Biochemist: The target is a nucleotidyltransferase from Eggerthellaceae, possibly just one domain of it: MESFEGDGVLDRKTIEYFTVSLAKKYGAKKVSLFGSYARNEATADSDIDILLDKGEIRGMGVLDFQEELASKLGKKVDVVTTVGASERFLKKIERDEVVLYEAS

The starting nanobody, numbered sequentially along its chain, is: QVQLQESGGGLVQPGGSLRLSCAASGDVSSIIIMGWYRQSPGKQRELVATIQSSGNTNHVYSVKGRFTISRENAKNAWYLQMNSLKPEDTGVYYCHAITRRLRESWGQGTQVTVSS

Backbone model:
């Protein structure tokens, strides 16, 4: 079990604050929440599912973003990039997707 | 702006207890997340626990069952009750607040040393 992982369910605003802060730091174009947290169905064991439009992020930057966000939130974070996702996957999550940050 | 002041740190033997307090002043009505972080020697600052505007808490696994975050809104304060302390809990503990405008505030830190 990851030492940073916690026992609670996070508020949407908590996830939003940290995600926006890191999205700006790393130069992401767009970051969205999907999965159980986006549907307000999360439990203590739920991962935080993030759809990431990388923007300026390069190389190991996606992994660094994922790990830093997880350590700040105290939850496991699973990042799916828009370039790595199939069209079918993106269509499937579209209904539940919550945009947290979009660069202007 | 929000200002934070910690108190309650000190030297304690393994198995002992301490209660950390954080008092907030300034624009306290804007605070949406209250928390505690710690920095152990040779490591980066890490989350210990948070309490969110809803009252929902999150305690990292390594302190679950031993540490409890709580708040006292009437005093603009939050606390970390630390029980069953271990040498690995040694470090500088920082209180932390996040406001609705995405601004962070940090205390100056209070030393906790768990040693026989």

Structural biologist: Every structure and outcome here comes from prediction, not from experiment.

Biochemist: The first step is I98V in the binder's CDR3, where the isoleucine rests against target Y17 and F18. What happens?

Structural biologist: The modelled interaction gets much stronger, so this becomes the parent. V98 touches only F18, and binder I33 now reaches F18 too. Removing a methyl group may let the neighbouring side chains settle around that ring.

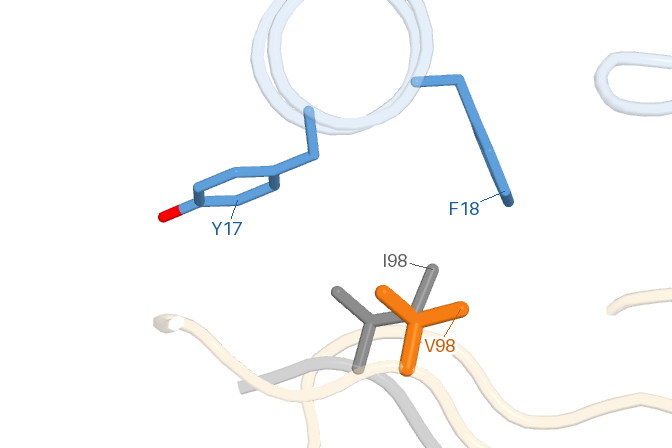
I98V beside target Y17 and F18, with the old side chain gray, the new one orange and target residues blue. Here and below, any dashes link polar atoms that lie close in one sampled model; the discussion ignores those that don't recur across predictions.

Biochemist: What about T57N, N58L and V98D? In CDR2, T57 grazes target D7 to V9, while N58 lies against G6, G8 and L10 and hydrogen-bonds to the backbone of D7, G8, L73 and G74. V98 touches F18.

Structural biologist: The variant scores far below the parent, with no reliable placement on the target. Leucine cannot make asparagine's side-chain hydrogen bonds, and aspartate puts a charge beside an aromatic ring. Either could be responsible.

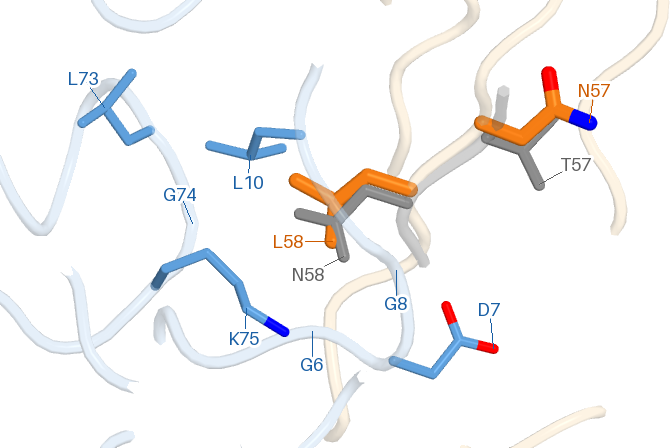
N58L and T57N, overlaid on the parent's pose, near target G6 to G8, L10, L73 and G74.

Biochemist: Next are Q52M and N56K in CDR2. Q52 contacts target L10 and hydrogen-bonds to T14 and the D11 backbone; N56 also bonds to D11.

Structural biologist: They are predicted to weaken binding greatly, and the docking becomes uncertain. Lysine might seem a natural partner for D11, but this site may depend on precisely placed amides, and both are gone.

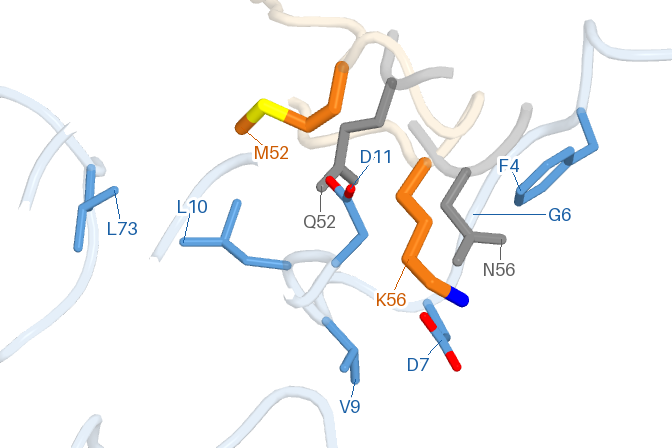
Q52M and N56K near target V9, L10 and D11.

Biochemist: And T57G with L102N? T57 skims the target loop, and L102 in CDR3 leans on target Y17 and V20.

Structural biologist: That pair comes out far behind in the prediction. The binder shifts, G57 has no lasting contact, N102 keeps only Y17, and N56 loses its bond to D11. A polar residue probably covers this hydrophobic patch poorly, though glycine could also loosen CDR2.

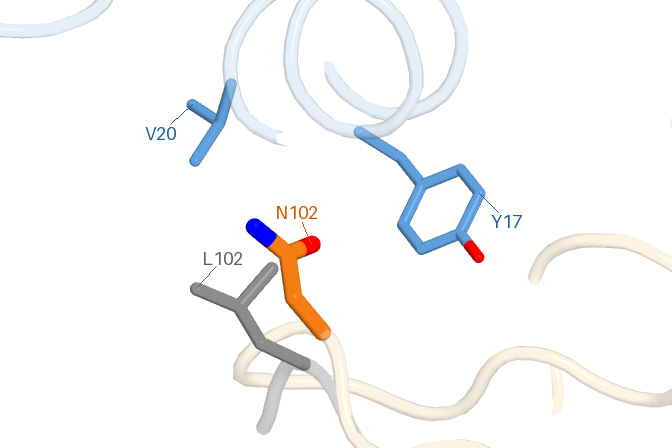
L102N by target Y17 and V20, with the parent overlaid on the variant's pose.

Biochemist: How does H59K fare? This CDR2 histidine hydrogen-bonds through its backbone to target D7.

Structural biologist: It is predicted to destabilize the complex severely, leaving no trustworthy pose. The contacts don't explain this, since lysine offers the same backbone. Perhaps histidine helps hold that backbone in position.

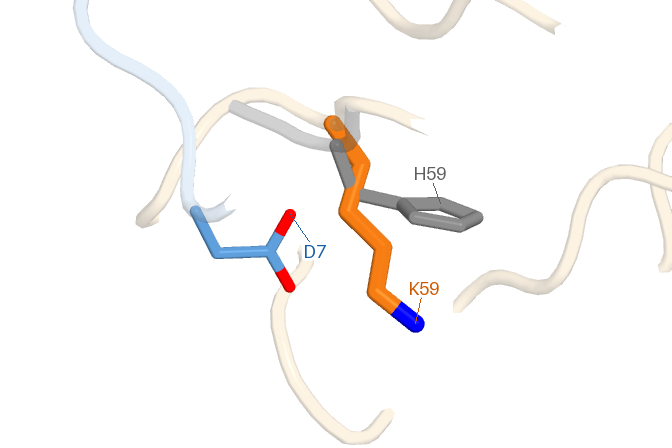
H59K, overlaid on the parent's pose, beside target D7.

Biochemist: Then come I32V and S53G. I32 in CDR1 touches target Y17, and S53 in CDR2 only brushes D11.

Structural biologist: The variant scores above the parent and replaces it. Both positions keep their contacts, and binder Q52 adds a hydrogen bond to the target's V9 backbone. The loops may settle more comfortably, but neither substitution can take the credit alone.

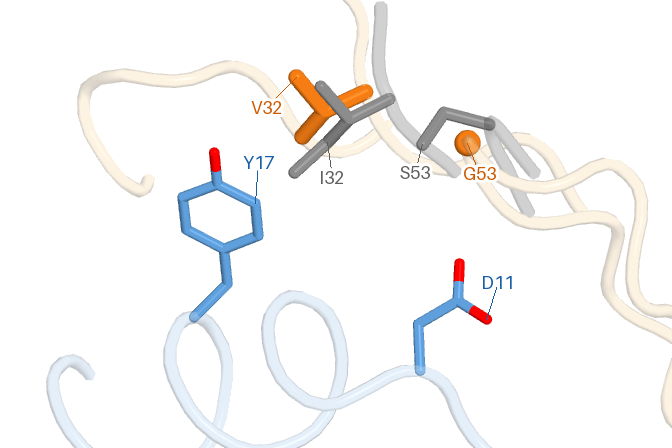
I32V and S53G with target Y17 and D11.

Biochemist: What of T57Y and E104M? T57 still sits at the edge of the target loop, while E104 in CDR3 forms a salt bridge with target K72.

Structural biologist: The modelled interaction gets much weaker, and no convincing arrangement emerges. Methionine cannot form that salt bridge, and tyrosine may crowd the loop.

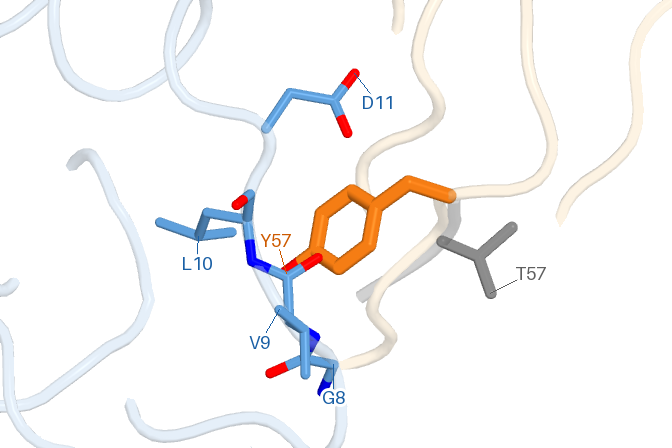
T57Y, overlaid on the parent's pose, near target G8 to D11.

Biochemist: Now I33V and V98P. I33 in CDR1 spans target T14, Y17 and F18, and V98 meets F18.

Structural biologist: Together they come out ahead in the prediction and are carried forward. V33 retains only T14, while P98 covers Y17 and F18. Binder T99 gains a backbone hydrogen bond to Y17, and L102 extends to S21 and K24. The pair plausibly seats CDR3 more closely along the target helix.

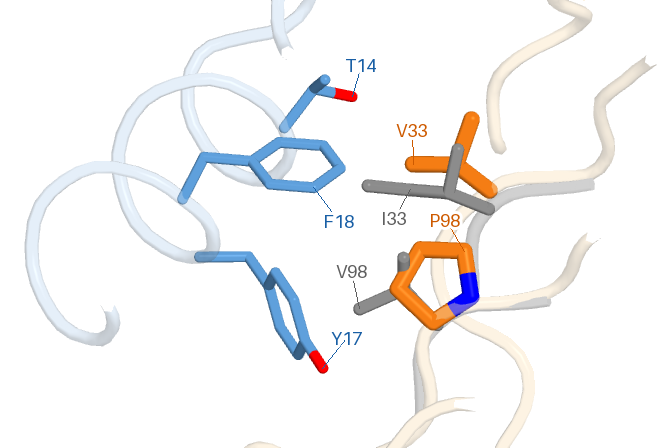
I33V and V98P against target T14, Y17 and F18.

Biochemist: What does P98F do, given that the proline contacts target Y17 and F18?

Structural biologist: It is predicted to weaken binding, so proline stays. F98 keeps both contacts and adds S21, but binder T99 loses its bond to Y17, L102 leaves S21, and N58 loses its bond to G74. In this setting, the larger ring seems to gain contact at its neighbours' expense.

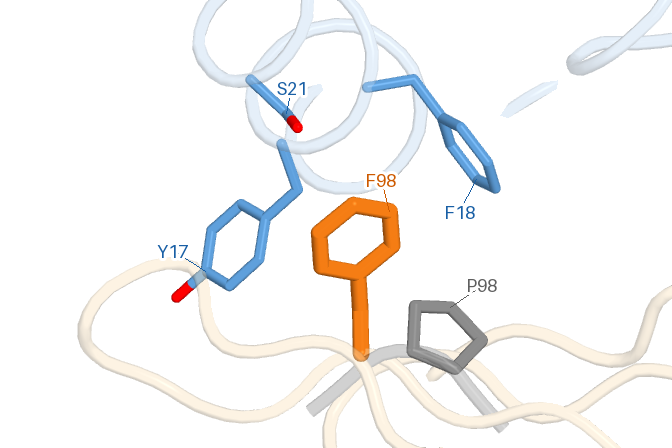
P98F beside target Y17, F18 and S21.

Biochemist: Suppose P98F comes with G53S and R103T. P98 touches the same two rings, and the backbones of binder G53 and R103 now hydrogen-bond to target D11 and Y17, respectively.

Structural biologist: This combination is predicted to stabilize the complex and becomes the parent. F98 again meets Y17, F18 and S21, and binder V33 moves from T14 to F18. Neither S53 nor T103 keeps a steady contact. Since P98F alone scores below its parent, one or both companions must matter, perhaps through loop shape; the contacts don't show how.

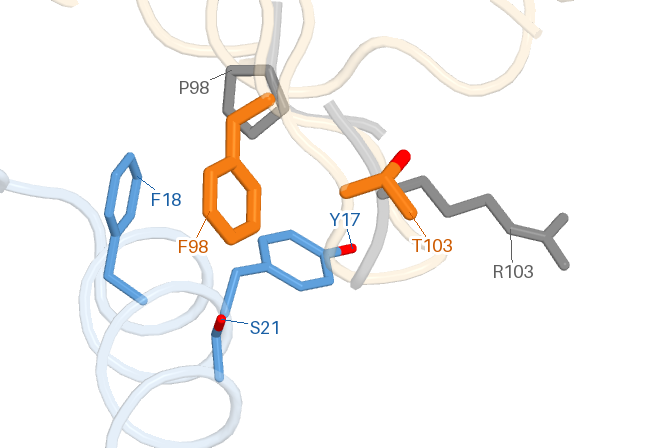
P98F and R103T with target Y17, F18 and S21.

Biochemist: How about N58D? The asparagine still lies against target G6, G8 and L10, bonding to the backbone of D7, G8, L73 and G74.

Structural biologist: The modelled interaction gets far weaker. D58 keeps G6 and the bonds to D7 and G8, but loses L10, L73 and G74, and its charge sits close to that of D7. The shape is nearly identical, so repulsion and the loss of the amide's hydrogen-bond donor are the likely causes.

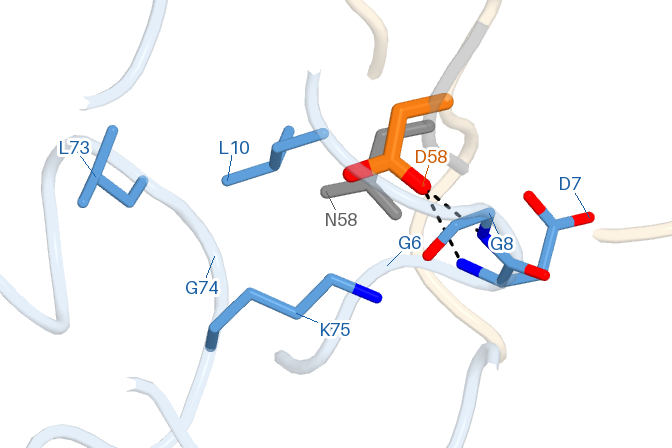
N58D among target G6 to G8, L10, L73 and G74.

Biochemist: And Q52N with N56Q? Q52 reaches target L10, D11 and T14, while N56 bonds to D11.

Structural biologist: The swap scores far below the parent. The binder shifts: N52 holds only D11, Q56 turns to target F4, and binder S54 loses its bond to D11. Both residues are still amides, which suggests that side-chain length matters here.

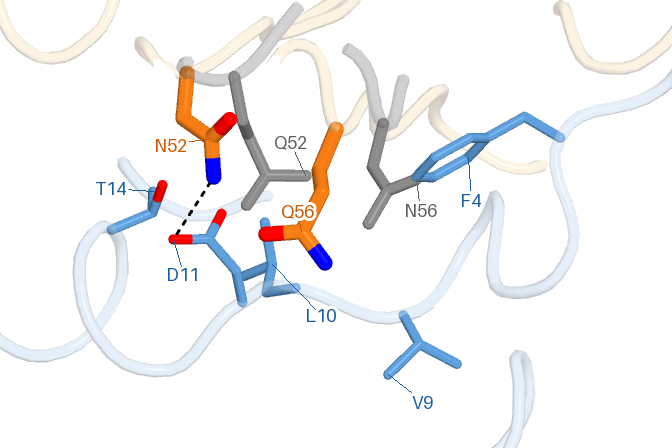
Q52N and N56Q near target F4, L10, D11 and T14.

Biochemist: Next, S54T and T57Q in CDR2. S54 hydrogen-bonds to target D11, and T57 just grazes G8.

Structural biologist: These are predicted to destabilize the complex markedly. T54 keeps the bond and presses against D11, while Q57 skims E5, G6 and G8. However, binder N58 loses its packing against G8, and framework V60 leaves target F4 and E5. Added bulk may nudge this stretch away from the target.

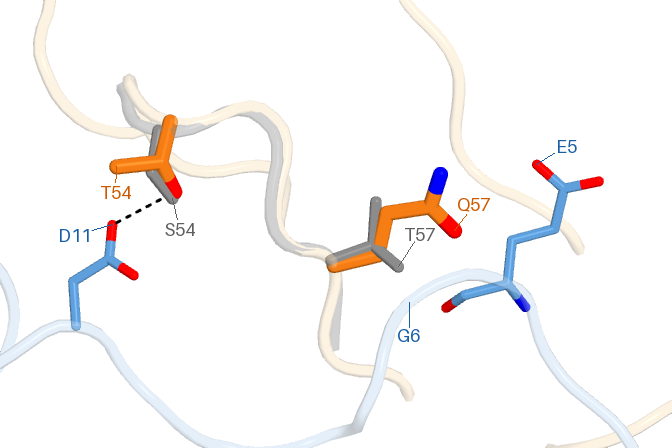
S54T and T57Q near target E5, G6 and D11.

Biochemist: What follows from S54Q and F98L? S54 bonds to target D11, and F98 covers Y17, F18 and S21.

Structural biologist: The variant comes out well behind in the prediction, in an altered pose. Q54 has no stable partner, L98 moves to T14 and Y17, and binder V32 and V33 lose the aromatic rings. Glutamine may be too long for the D11 site, though the change at 98 could also drive the shift.

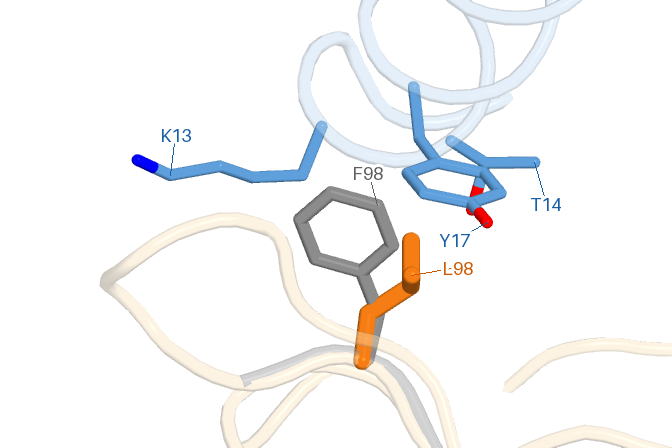
F98L by target K13, T14 and Y17, with the parent overlaid on the variant's pose.

Biochemist: Then V32L, N56Y and T57L. V32 touches target Y17, N56 bonds to D11, and T57 brushes G8.

Structural biologist: Binding is predicted to weaken sharply, and the binder cannot be placed with confidence. All three side chains grow and the amide facing D11 disappears, so crowding or a lost hydrogen bond could explain it.

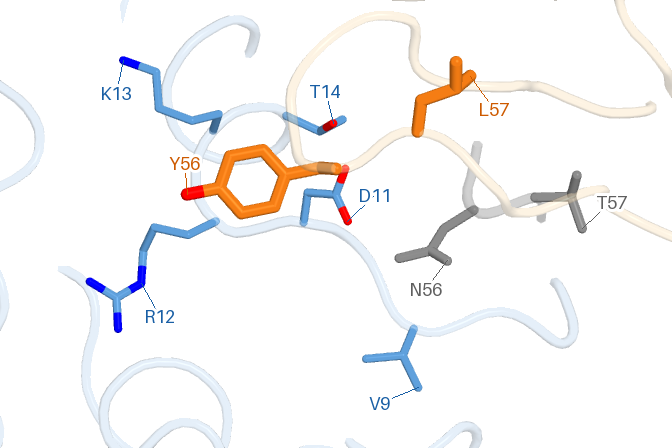
N56Y and T57L, overlaid on the parent's pose, near target V9 and D11 to T14.

Biochemist: And V33S with L102T? V33 meets target F18, and L102 lies along Y17, V20, S21 and K24.

Structural biologist: The modelled interaction gets much weaker, with no dependable pose. Both substitutions put small polar groups in place of hydrophobic ones, probably leaving the helix poorly covered.

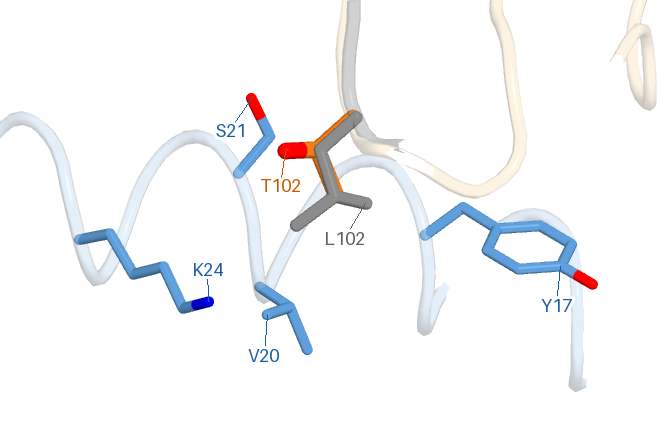
L102T, overlaid on the parent's pose, beside target Y17, V20, S21 and K24.

Biochemist: Which design is best overall?

Structural biologist: The one from the G53S, P98F and R103T step. It differs from the start by I32V, I33V, I98F and R103T, and scores far above it, with a confidently predicted interface. Its sequence is: QVQLQESGGGLVQPGGSLRLSCAASGDVSSIVVMGWYRQSPGKQRELVATIQSSGNTNHVYSVKGRFTISRENAKNAWYLQMNSLKPEDTGVYYCHAFTRRLTESWGQGTQVTVSS

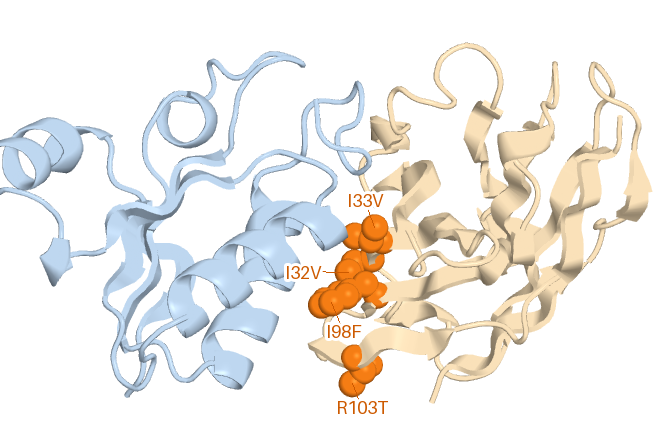
The final complex, with the target pale blue, the binder pale orange and side chains that differ from the start as orange spheres.

Biochemist: So what does this target want from a binder?

Structural biologist: Against the target's N-terminal loop, the predictions favor precise polar contacts: binder Q52, S54 and N56 around D11, a neutral amide at 58 for backbone hydrogen bonds, and histidine at 59 beside D7. Framework V60, Y61 and K64 extend that surface, though no step varies them.

Against the helix bearing target Y17 and F18, they favor hydrophobic side chains: compact valines at 32 and 33, leucine at 102, and a nonpolar residue at 98 whose best size depends on its surroundings. Binder E104 supplies a salt bridge to target K72.

They disfavor negative charge at 58 and lysine at 59. Resizing the residues around D11, replacing T57 and making the helix contacts polar also look risky, although that evidence comes only from combined substitutions.